# Tuning an antibody against a HicB family protein

The surface this antibody covered had two sides. One was helical, with leucines and an alanine set among acidic residues. The other was a stretch of β-strand bearing two histidines, with an aspartate and a tyrosine on nearby loops. It belonged to a gammaproteobacterial HicB family protein, a predicted nuclease of the RNase H fold.

The target: MNVRYSVLIRWSDGDQCYVASLSEFGPYAHTHGQTYEEALTNAKEALALLIEDTRPLPEPQTYRAGEPASRFTA

The starting antibody Fv: VH: QVQLQESGPGLVKPSETLSLTCTVSGFSISKYALSWIRQPPGKGLEWIGYINPRIGSGFHSPLKSRVTISVDTSKNQFSLKLSSVTAADTAVYYCAKDLGVVFKWYPGGKDIEYWGQGTLVTVSS VL: DIQMTQSPSSLSASVGDRVTITCRASENIDDMLAWYQQKQGKAPKLLLYAADNLADGVPSRFSGSGSGTDYTLTISSLQPEDFATYFCQHASVARVTFGQGTKLEIK

Predicted structure:
């Protein structure tokens, strides 16, 4: 499935892992991993599950041309 | 209707491995976060860890090196193994289903919606 | 690790009383807090999630409040079936921590 949802990966000092946030699906939609790659892999599986169980599907928050790059590089 | 039932030996010798199985009915375990929690007699609750068969697992850090959680989706069962047990591991052990479909998902993530009845495991010589 | 401290550890109250139980987290938990009720010999039961949302089938006399590090469970008019031990719980992506419990007894 070709999905266009965002994944934001950040380190958590509290959990000692990388946390992948799926913000289109709300403030509580997270996965994690010990590497960027593991967190992203888990986020893709979480997206598949969220797409199965969420109706209506949220609108993707995609990159817009002309936005300052520093606003969306993190 | 959703039911979870713990099973396994009630007595385990020190240094051996505690092994429990949770049998689930009323939902397929293949896409949910499933947890083990324990409670020493007269004391509070301690989360042991969780598994989601499609996404991954997480474990309480002090126990992580001794804990294995596994899933048999064909039997709709998941299990706990806790190695090298001591008297401090004596507790009622619960299996449980999280409220959400993803292990940190609305509402509340790892908030536990359904619990098994619990089974006492005693670690004694 | 995050610490969850409940107050009081026990209390006695009468039917009809308003009861308040508090839970303090060692760091900001952004409302990622649940409350559980456990009757003697039974598994815990979810009462509230995300600090102030009632779980299905929970009477409206139960309510939650608070933010940041300090959270409160309130029972507005205590009923005979409410005598139990109450636990708060915080969960993050890799950590789940329960408070030590508050035993609520009949006076």
């Amino acid at each position: 499935m070709n999905v266009r949802y965002s994944v934001l990966i950040r380190w958590s000092d509290g959990d000692q892992c990388y946390v992948a946030s799926l913000s289109e699906f709300g403030p509580y939609a997270h996965t994690h991993g010990q590497t960027y790659e593991e967190a992203l892999t888990n986020a893709k599986e979480a997206l598949a599950l969220l797409i199965e169980d969420t109706r209506p599907l949220p609108e993707p928050q995609t990159y817009r041309a002309g936005e300052p790059a520093s606003r969306f590089t993190a | 209707q959703v039911q979870l039932q713990e099973s396994g030996p009630g007595l385990v010798k020190p240094s051996e491995t505690l092994s429990l199985t949770c049998t689930v009915s009323g939902f397929s375990i293949s896409k949910y976060a499933l947890s083990w929690i324990r409670q020493p007699p007269g004391k509070g609750l301690e989360w042991i860890g969780y598994i989601n068969p499609r996404i991954g697992s997480g474990f309480h850090s002090p126990l992580k090196s001794r804990v294995t959680i596994s899933v048999d989706t064909s039997k709709n069962q998941f299990s706990l193994k806790l190695s090298s047990v001591t008297a401090a591991d004596t507790a009622v052990y619960y299996c449980a289903k999280d409220l959400g479909v993803v292990f940190k998902w609305y509402p509340g993530g790892k908030d536990i919606e359904y619990w098994g009845q619990g089974t006492l495991v005693t670690v004694s010589s | 690790d995050i610490q969850m401290t409940q107050s009081p550890s026990s209390l006695s109250a009468s039917v009809g009383d308003r009861v308040t139980i508090t839970c303090r987290a060692s760091e900001n938990i952004d409302d990622m807090l649940a409350w559980y009720q456990q009757k003697q010999g039974k598994a815990p039961k979810l009462l509230l999630y995300a600090a102030d949302n009632l779980a299905d089938g929970v009477p409206s006399r139960f309510s939650g409040s608070g933010s940041g590090t300090d959270y409160t469970l309130t029972i507005s008019s205590l009923q005979p079936e409410d005598f139990a031990t109450y636990f708060c719980q915080h969960a993050s992506v890799a950590r789940v921590t329960f408070g030590q419990g508050t035993k609520l007894e009949i006076k």

All structures and binding effects here were computed, with nothing measured in the lab. Antibody residues are labelled HC (heavy chain) or LC (light chain), and unlabelled residues are the target's. Numbering runs sequentially along each chain, without an antibody numbering scheme.

At the outset, HC Lys31, HC Arg54 and HC Ile55 met the helix, while HC Trp105 lay against Ala29 and Leu50. HC Tyr50 hydrogen-bonded to His32, and the third LC binding loop, CDR-L3, gathered around Asp15 and the strands. Each round mutated the best design so far, called the reference.

## CDR-H3 and its neighbouring loops

In round 1, when HC phenylalanine 103 to valine, HC tryptophan 105 to asparagine and LC arginine 95 to lysine were introduced, predicted binding held steady. HC Asn105 gave up the tryptophan's packing, LC Lys95 lost the salt bridge to Asp15, and HC Val103 only grazed Tyr28. LC Val93 lost its Asp15 contact and its backbone hydrogen bond to His32 but gained Thr31, while LC Ala94 gained His32, perhaps offsetting the losses. The reference stayed.

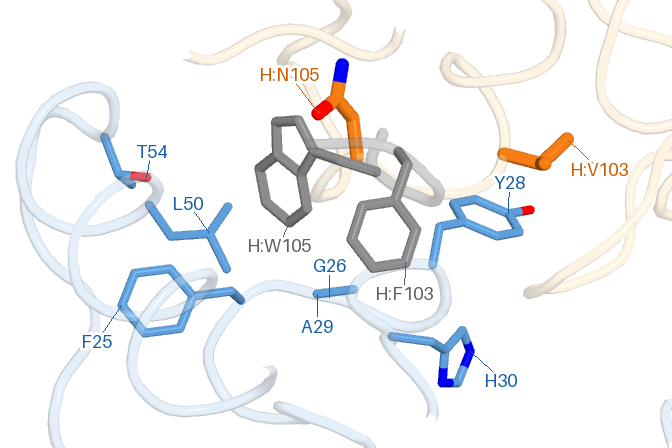
HC tryptophan 105 to asparagine and phenylalanine 103 to valine near Tyr28, Ala29 and Leu50, with old side chains gray, new ones orange and target residues blue. Each close-up shows one of several predicted models, with close polar atoms joined by dashes; only those that persist from model to model count as bonds in the text.

In round 2, HC isoleucine 55 to phenylalanine, LC serine 92 to arginine and LC valine 93 to glycine lowered predicted binding sharply. The complex could not be modelled reliably. HC Ile55 had nestled among Thr31, Asn42, Ala46 and Leu49, where a ring may not fit. The LC mutations also removed a hydroxyl bonded to Asp15 and a side chain resting on the strands.

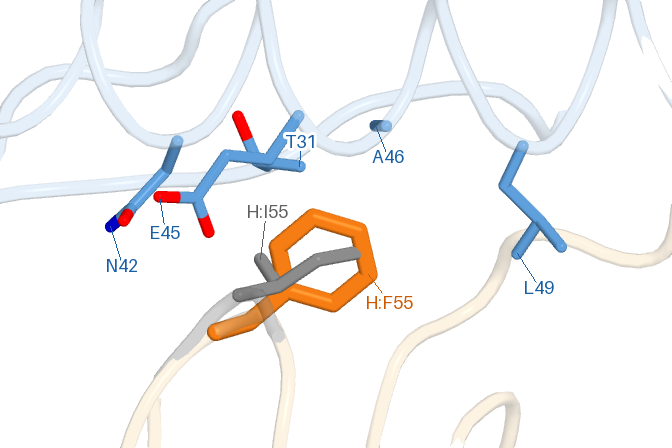
HC isoleucine 55 to phenylalanine beside Thr31, Asn42, Ala46 and Leu49.

With HC arginine 54 to tyrosine, HC isoleucine 55 to methionine and HC glycine 108 to asparagine, the round 3 antibody was expected to bind worse. Its placement was uncertain. HC Arg54 had paired with Glu45 and Glu52, salt bridges that neutral tyrosine cannot make, and methionine would fill the isoleucine's niche differently. HC Gly108 had made no lasting contact.

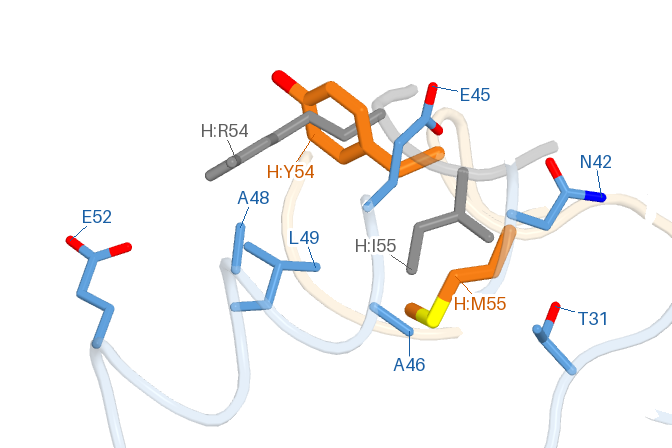
HC isoleucine 55 to methionine and arginine 54 to tyrosine near Glu45, Leu49 and Glu52.

The round 4 binder, bearing HC lysine 104 to arginine, HC tryptophan 105 to asparagine and LC arginine 95 to lysine, was predicted to stick better than the reference, and replaced it. The contacts did not explain why: HC Arg104 only brushed Tyr28, and the losses and CDR-L3 shifts resembled round 1. Comparing those rounds pointed to gaining HC Arg104, keeping HC Phe103, or both.

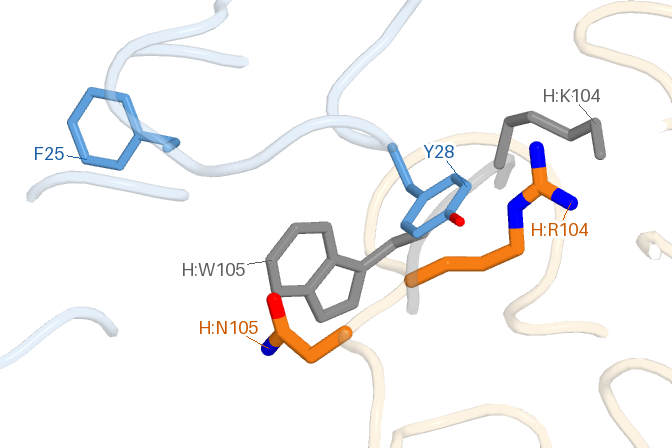
HC tryptophan 105 to asparagine and lysine 104 to arginine near Phe25 and Tyr28, with the old binder laid onto the new pose.

## The helix and the strand beside it

Round 5 examined HC tyrosine 50 to histidine, HC arginine 54 to lysine and HC phenylalanine 103 to tyrosine. Predicted binding was greatly diminished, and no dependable pose emerged. Histidine may be too short to reproduce the bond from HC Tyr50 to His32. Lysine kept the charge but lacked the broad guanidinium group that HC Arg54 had offered Glu45.

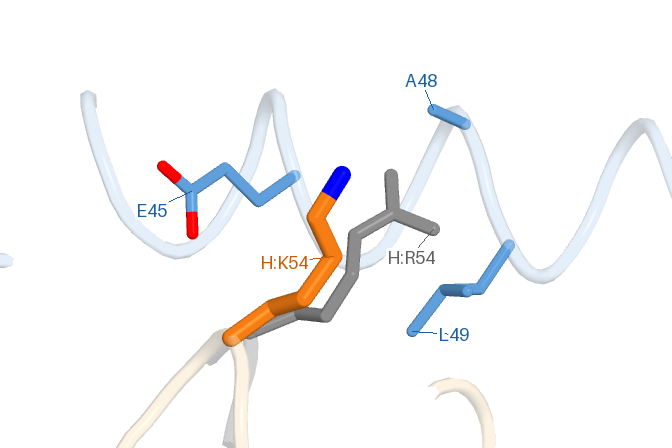
HC arginine 54 to lysine beside Glu45, Ala48 and Leu49.

In round 6, the form with HC valine 101 to isoleucine, HC phenylalanine 103 to tyrosine and LC alanine 94 to aspartate performed far worse than the reference in the prediction. Its position on the target was unresolved. The two HC residues had contributed little contact, but LC Ala94 had sat against Asp15 and His32, where a new negative charge would plausibly be repelled by Asp15.

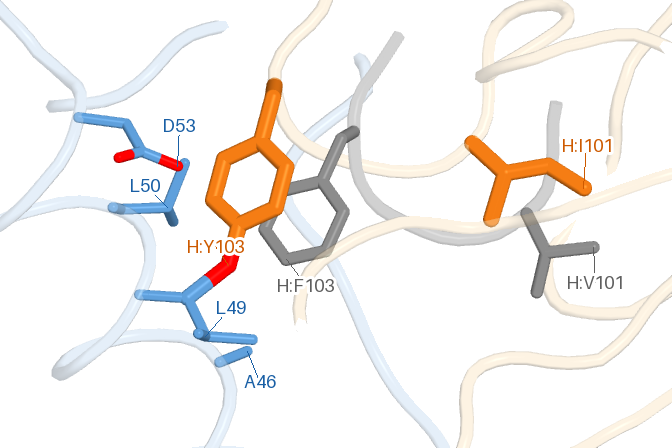
HC phenylalanine 103 to tyrosine and valine 101 to isoleucine near Ala46, Leu49 and Leu50.

When HC arginine 54 to glutamate and LC serine 92 to isoleucine were introduced in round 7, predicted binding declined steeply, leaving no trustworthy pose. The first turned the salt bridge partner of Glu45 into a like charge, and the second removed the hydroxyl serving Asp15. Either could have done the damage.

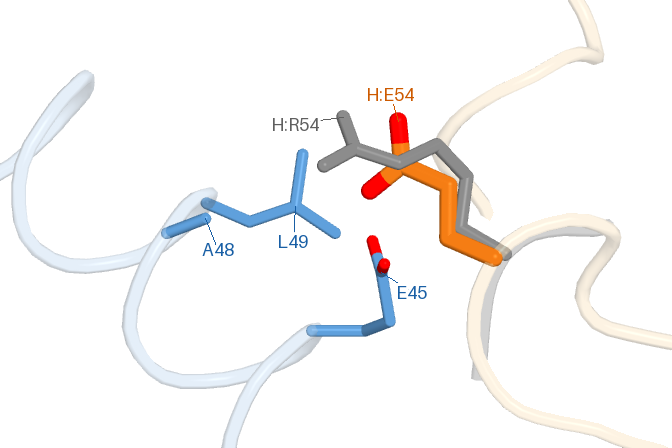
HC arginine 54 to glutamate near Glu45 and Leu49, with the variant laid onto the earlier design's pose.

In round 8, HC arginine 104 to tryptophan and HC asparagine 105 to glutamine kept predicted binding steady. The indole reached the nonpolar Ala46 and Leu50, HC Gln105 skimmed Tyr28, and HC Tyr106 gained packing and a hydrogen bond with Asp53. HC Ile55, however, lost its contact with Glu45. The extra contacts brought no clear advantage, and the reference stayed.

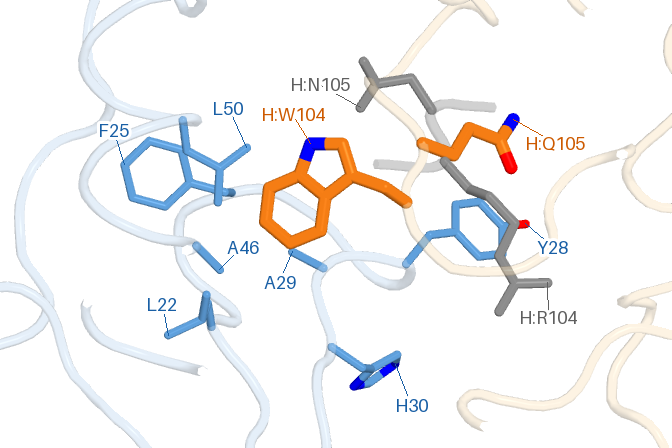
HC arginine 104 to tryptophan and asparagine 105 to glutamine near Tyr28, Ala46 and Leu50.

Given HC valine 101 to glutamine, HC phenylalanine 103 to tryptophan and LC valine 93 to asparagine, the round 9 antibody was expected to bind much worse. It had no convincing placement. LC Val93 had rested on Val19, His30, Thr31 and His32, a patch probably better suited to a hydrocarbon than an amide. Tryptophan may also have crowded the helix that HC Phe103 had lightly touched.

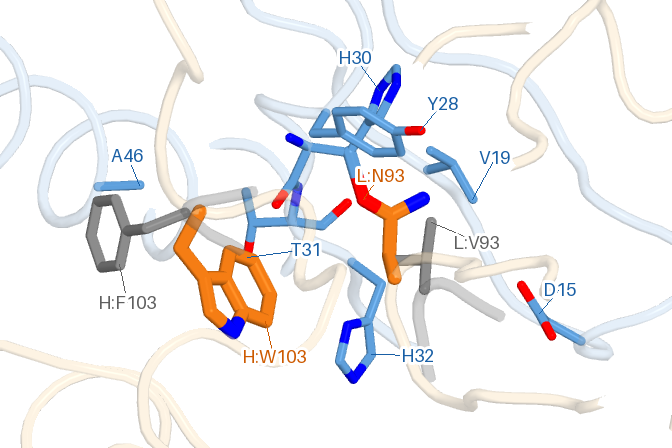
LC valine 93 to asparagine and HC phenylalanine 103 to tryptophan near Val19, His30, His32 and Ala46.

## CDR-H2 and the surrounding contacts

The round 10 binder, bearing HC tyrosine 50 to methionine, HC glycine 56 to phenylalanine and LC glutamate 27 to valine, was predicted to stick far less well than the reference. Its pose was unreliable. Methionine had no hydroxyl for His32, and phenylalanine added bulk right beside HC Ile55. LC Glu27 had only skirted Gly14, making it a less obvious suspect.

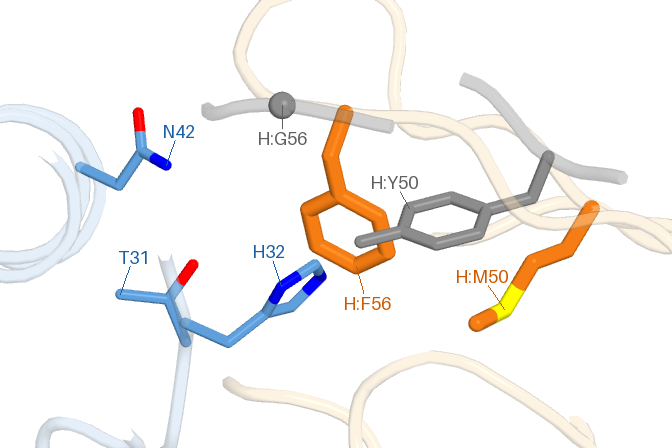
HC glycine 56 to phenylalanine and tyrosine 50 to methionine near Thr31, His32 and Asn42.

Round 11 examined HC asparagine 52 to phenylalanine, HC phenylalanine 103 to valine and LC alanine 91 to serine. Predicted binding was enhanced, and this became the reference. HC Phe52 packed against Leu49 where asparagine had made no stable contact, while HC Arg54 let go of that leucine. HC Val103 settled onto Leu50, which the larger ring had only grazed. LC position 91 stayed clear of the target. Covering both leucines with nonpolar side chains was a plausible explanation, though no mutation was isolated.

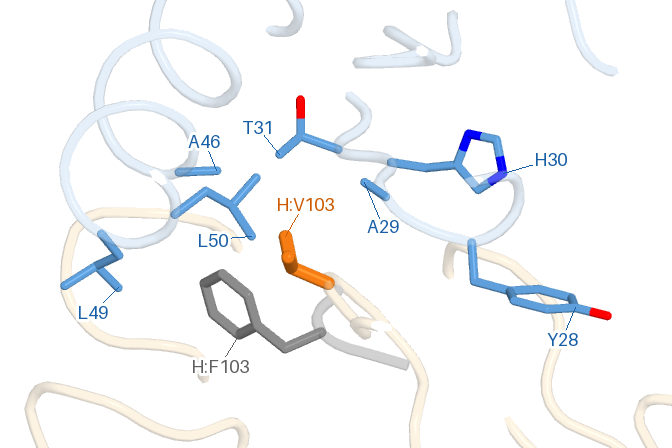
HC phenylalanine 103 to valine near Ala46, Leu49 and Leu50.

In round 12, the form with HC isoleucine 55 to leucine, HC glycine 56 to tyrosine and HC valine 102 to glutamine fell far below the reference in predicted binding. HC Leu55 kept a backbone hydrogen bond to Asn42 and contact with Glu45, but lost Ala46 and Leu49. HC Gln102 lost the valine's backbone hydrogen bond with His30, and HC Val103 left Leu50. HC Tyr56 gained packing on Thr31, His32 and Asn42, evidently too little to compensate.

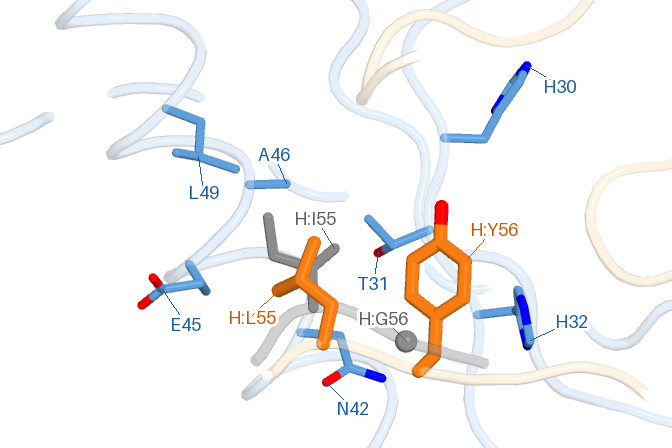
HC isoleucine 55 to leucine and glycine 56 to tyrosine near Thr31, Asn42, Ala46 and Leu49.

## Around Asp15, His32 and Glu45

When HC tyrosine 50 to leucine, HC valine 102 to arginine and LC alanine 94 to valine were introduced in round 13, predicted binding dropped heavily. No credible complex was obtained. Leucine could not hydrogen-bond to His32, and the larger replacements may have disturbed the backbone bonds from HC Val102 to His30 and LC Ala94 to Asp15.

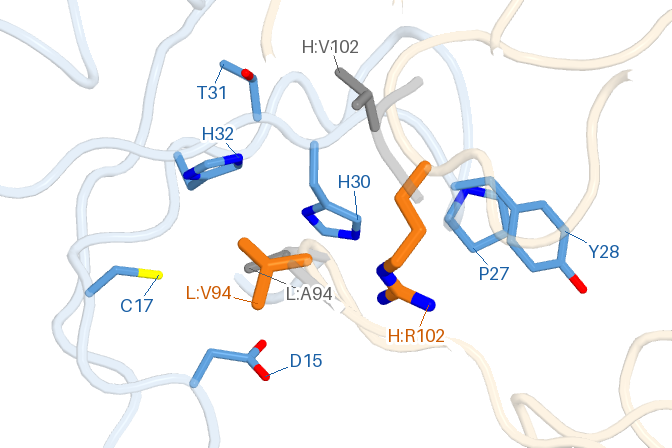
HC valine 102 to arginine and LC alanine 94 to valine near Asp15, His30 and His32.

In round 14, HC arginine 54 to isoleucine and LC alanine 94 to valine lowered predicted binding greatly. HC Ile54 still touched Glu45, but without a salt bridge. LC Val94 still packed against Asp15 and His32, but without the backbone hydrogen bond to Asp15. Simple contact seemed a poor substitute for these polar interactions.

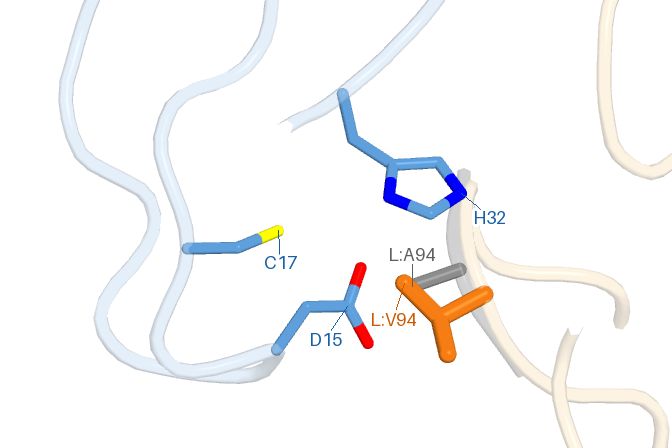
LC alanine 94 to valine beside Asp15, Cys17 and His32.

With HC arginine 54 to histidine, LC aspartate 30 to alanine and LC valine 93 to isoleucine, the round 15 antibody was expected to bind far worse. LC Ile93 kept the valine's packing and added a backbone hydrogen bond to Asp15, while LC position 30 stayed out of contact. Suspicion therefore fell on HC His54, shorter and mostly uncharged, which lost the salt bridge and merely brushed Asn42 and Glu45.

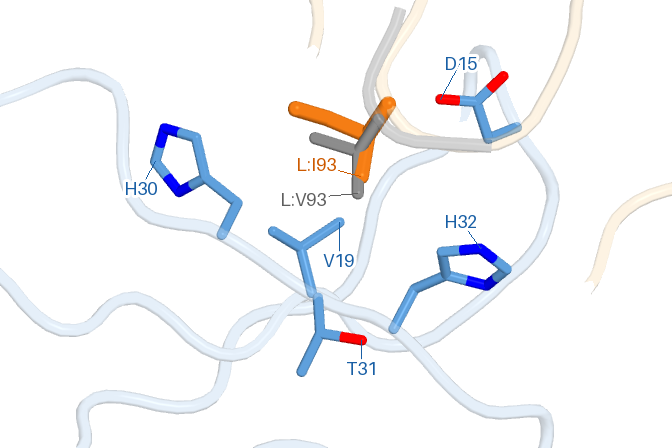
LC valine 93 to isoleucine near Asp15, Val19, His30 and His32.

The round 16 binder, bearing HC glycine 56 to lysine, HC tyrosine 106 to phenylalanine and LC alanine 94 to proline, was predicted to stick much more weakly than the reference. It could not be placed with confidence. Proline has no backbone NH, so it probably broke the bond LC Ala94 had made to Asp15. HC Gly56 and HC Tyr106 had only lightly touched Asn42 and Tyr28, respectively.

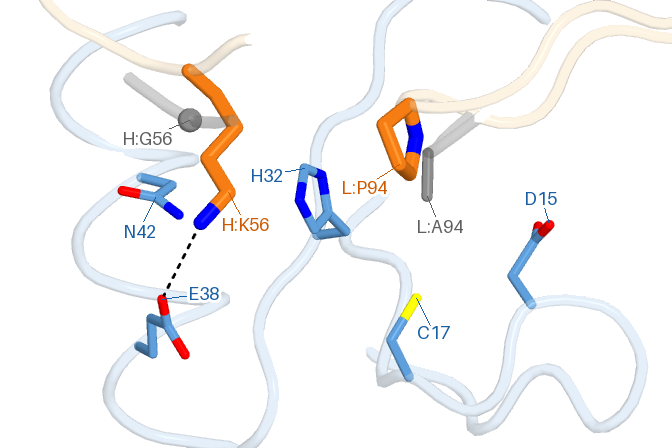
LC alanine 94 to proline and HC glycine 56 to lysine near Asp15, His32 and Asn42.

## Between strand and helix

Round 17 examined HC glycine 58 to alanine and HC asparagine 105 to tryptophan. Predicted binding was enhanced, making this the new reference. HC Asn105 had lacked a stable contact, whereas the restored tryptophan spanned Thr31 on the strand and Ala46 on the helix, different partners from its original ones. HC Ala58 just reached His32, and HC Arg54 added packing on Glu45. The broad indole looked the likelier contributor, though the two mutations were not separated.

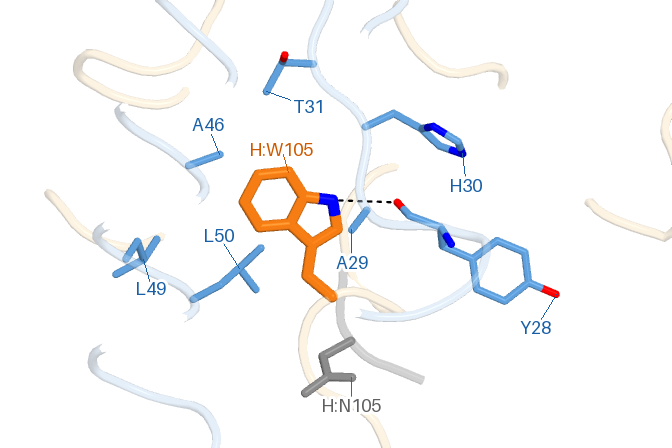
HC asparagine 105 to tryptophan near Thr31, Ala46 and Leu50.

## What this target wants

The round 17 design was the best overall, with a confidently modelled interface and predicted binding far better than the start. It carried forward HC Phe52, HC Ala58, HC Val103, HC Arg104, LC Ser91 and LC Lys95, with HC Trp105 restored.

Its sequence: VH: QVQLQESGPGLVKPSETLSLTCTVSGFSISKYALSWIRQPPGKGLEWIGYIFPRIGSAFHSPLKSRVTISVDTSKNQFSLKLSSVTAADTAVYYCAKDLGVVVRWYPGGKDIEYWGQGTLVTVSS VL: DIQMTQSPSSLSASVGDRVTITCRASENIDDMLAWYQQKQGKAPKLLLYAADNLADGVPSRFSGSGSGTDYTLTISSLQPEDFATYFCQHSSVAKVTFGQGTKLEIK

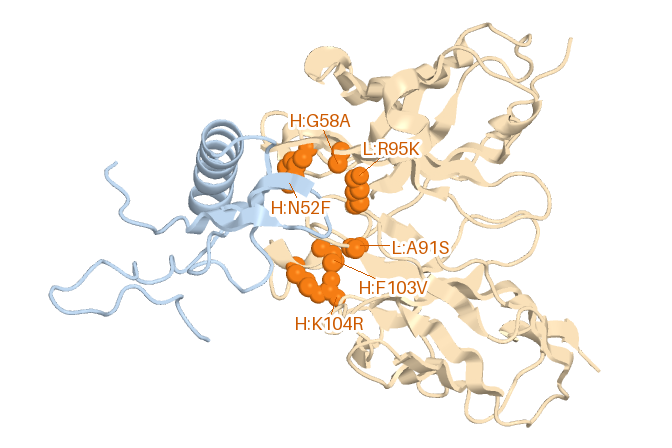
The whole final complex, with the target pale blue, the binder pale orange and side chains that differ from the start as orange spheres.

On the helix, the predictions favored positive charges facing the acids: HC Arg54 for Glu45 and HC Lys31 for Asp53. Between these they favored well-fitted nonpolar groups, with HC Phe52 on Leu49, HC Ile55 against Ala46, and HC Trp105 reaching across to Thr31. HC Arg104 and LC Met32 covered Tyr28.

Along the strands and the Asp15 loop, they favored hydrogen bonds and compact side chains: HC Tyr50 for His32, LC Ser92 for Asp15, and LC Val93 and LC Ala94, which packed closely while their backbones bonded to Asp15.

The predictions argued against replacing HC Tyr50, HC Arg54, HC Ile55 or LC Ala94, even conservatively, against bulk at HC positions 56 and 102 or LC position 92, and against placing acids opposite Glu45 or Asp15. Because mutations always came in groups, these patterns remained inferences about individual positions.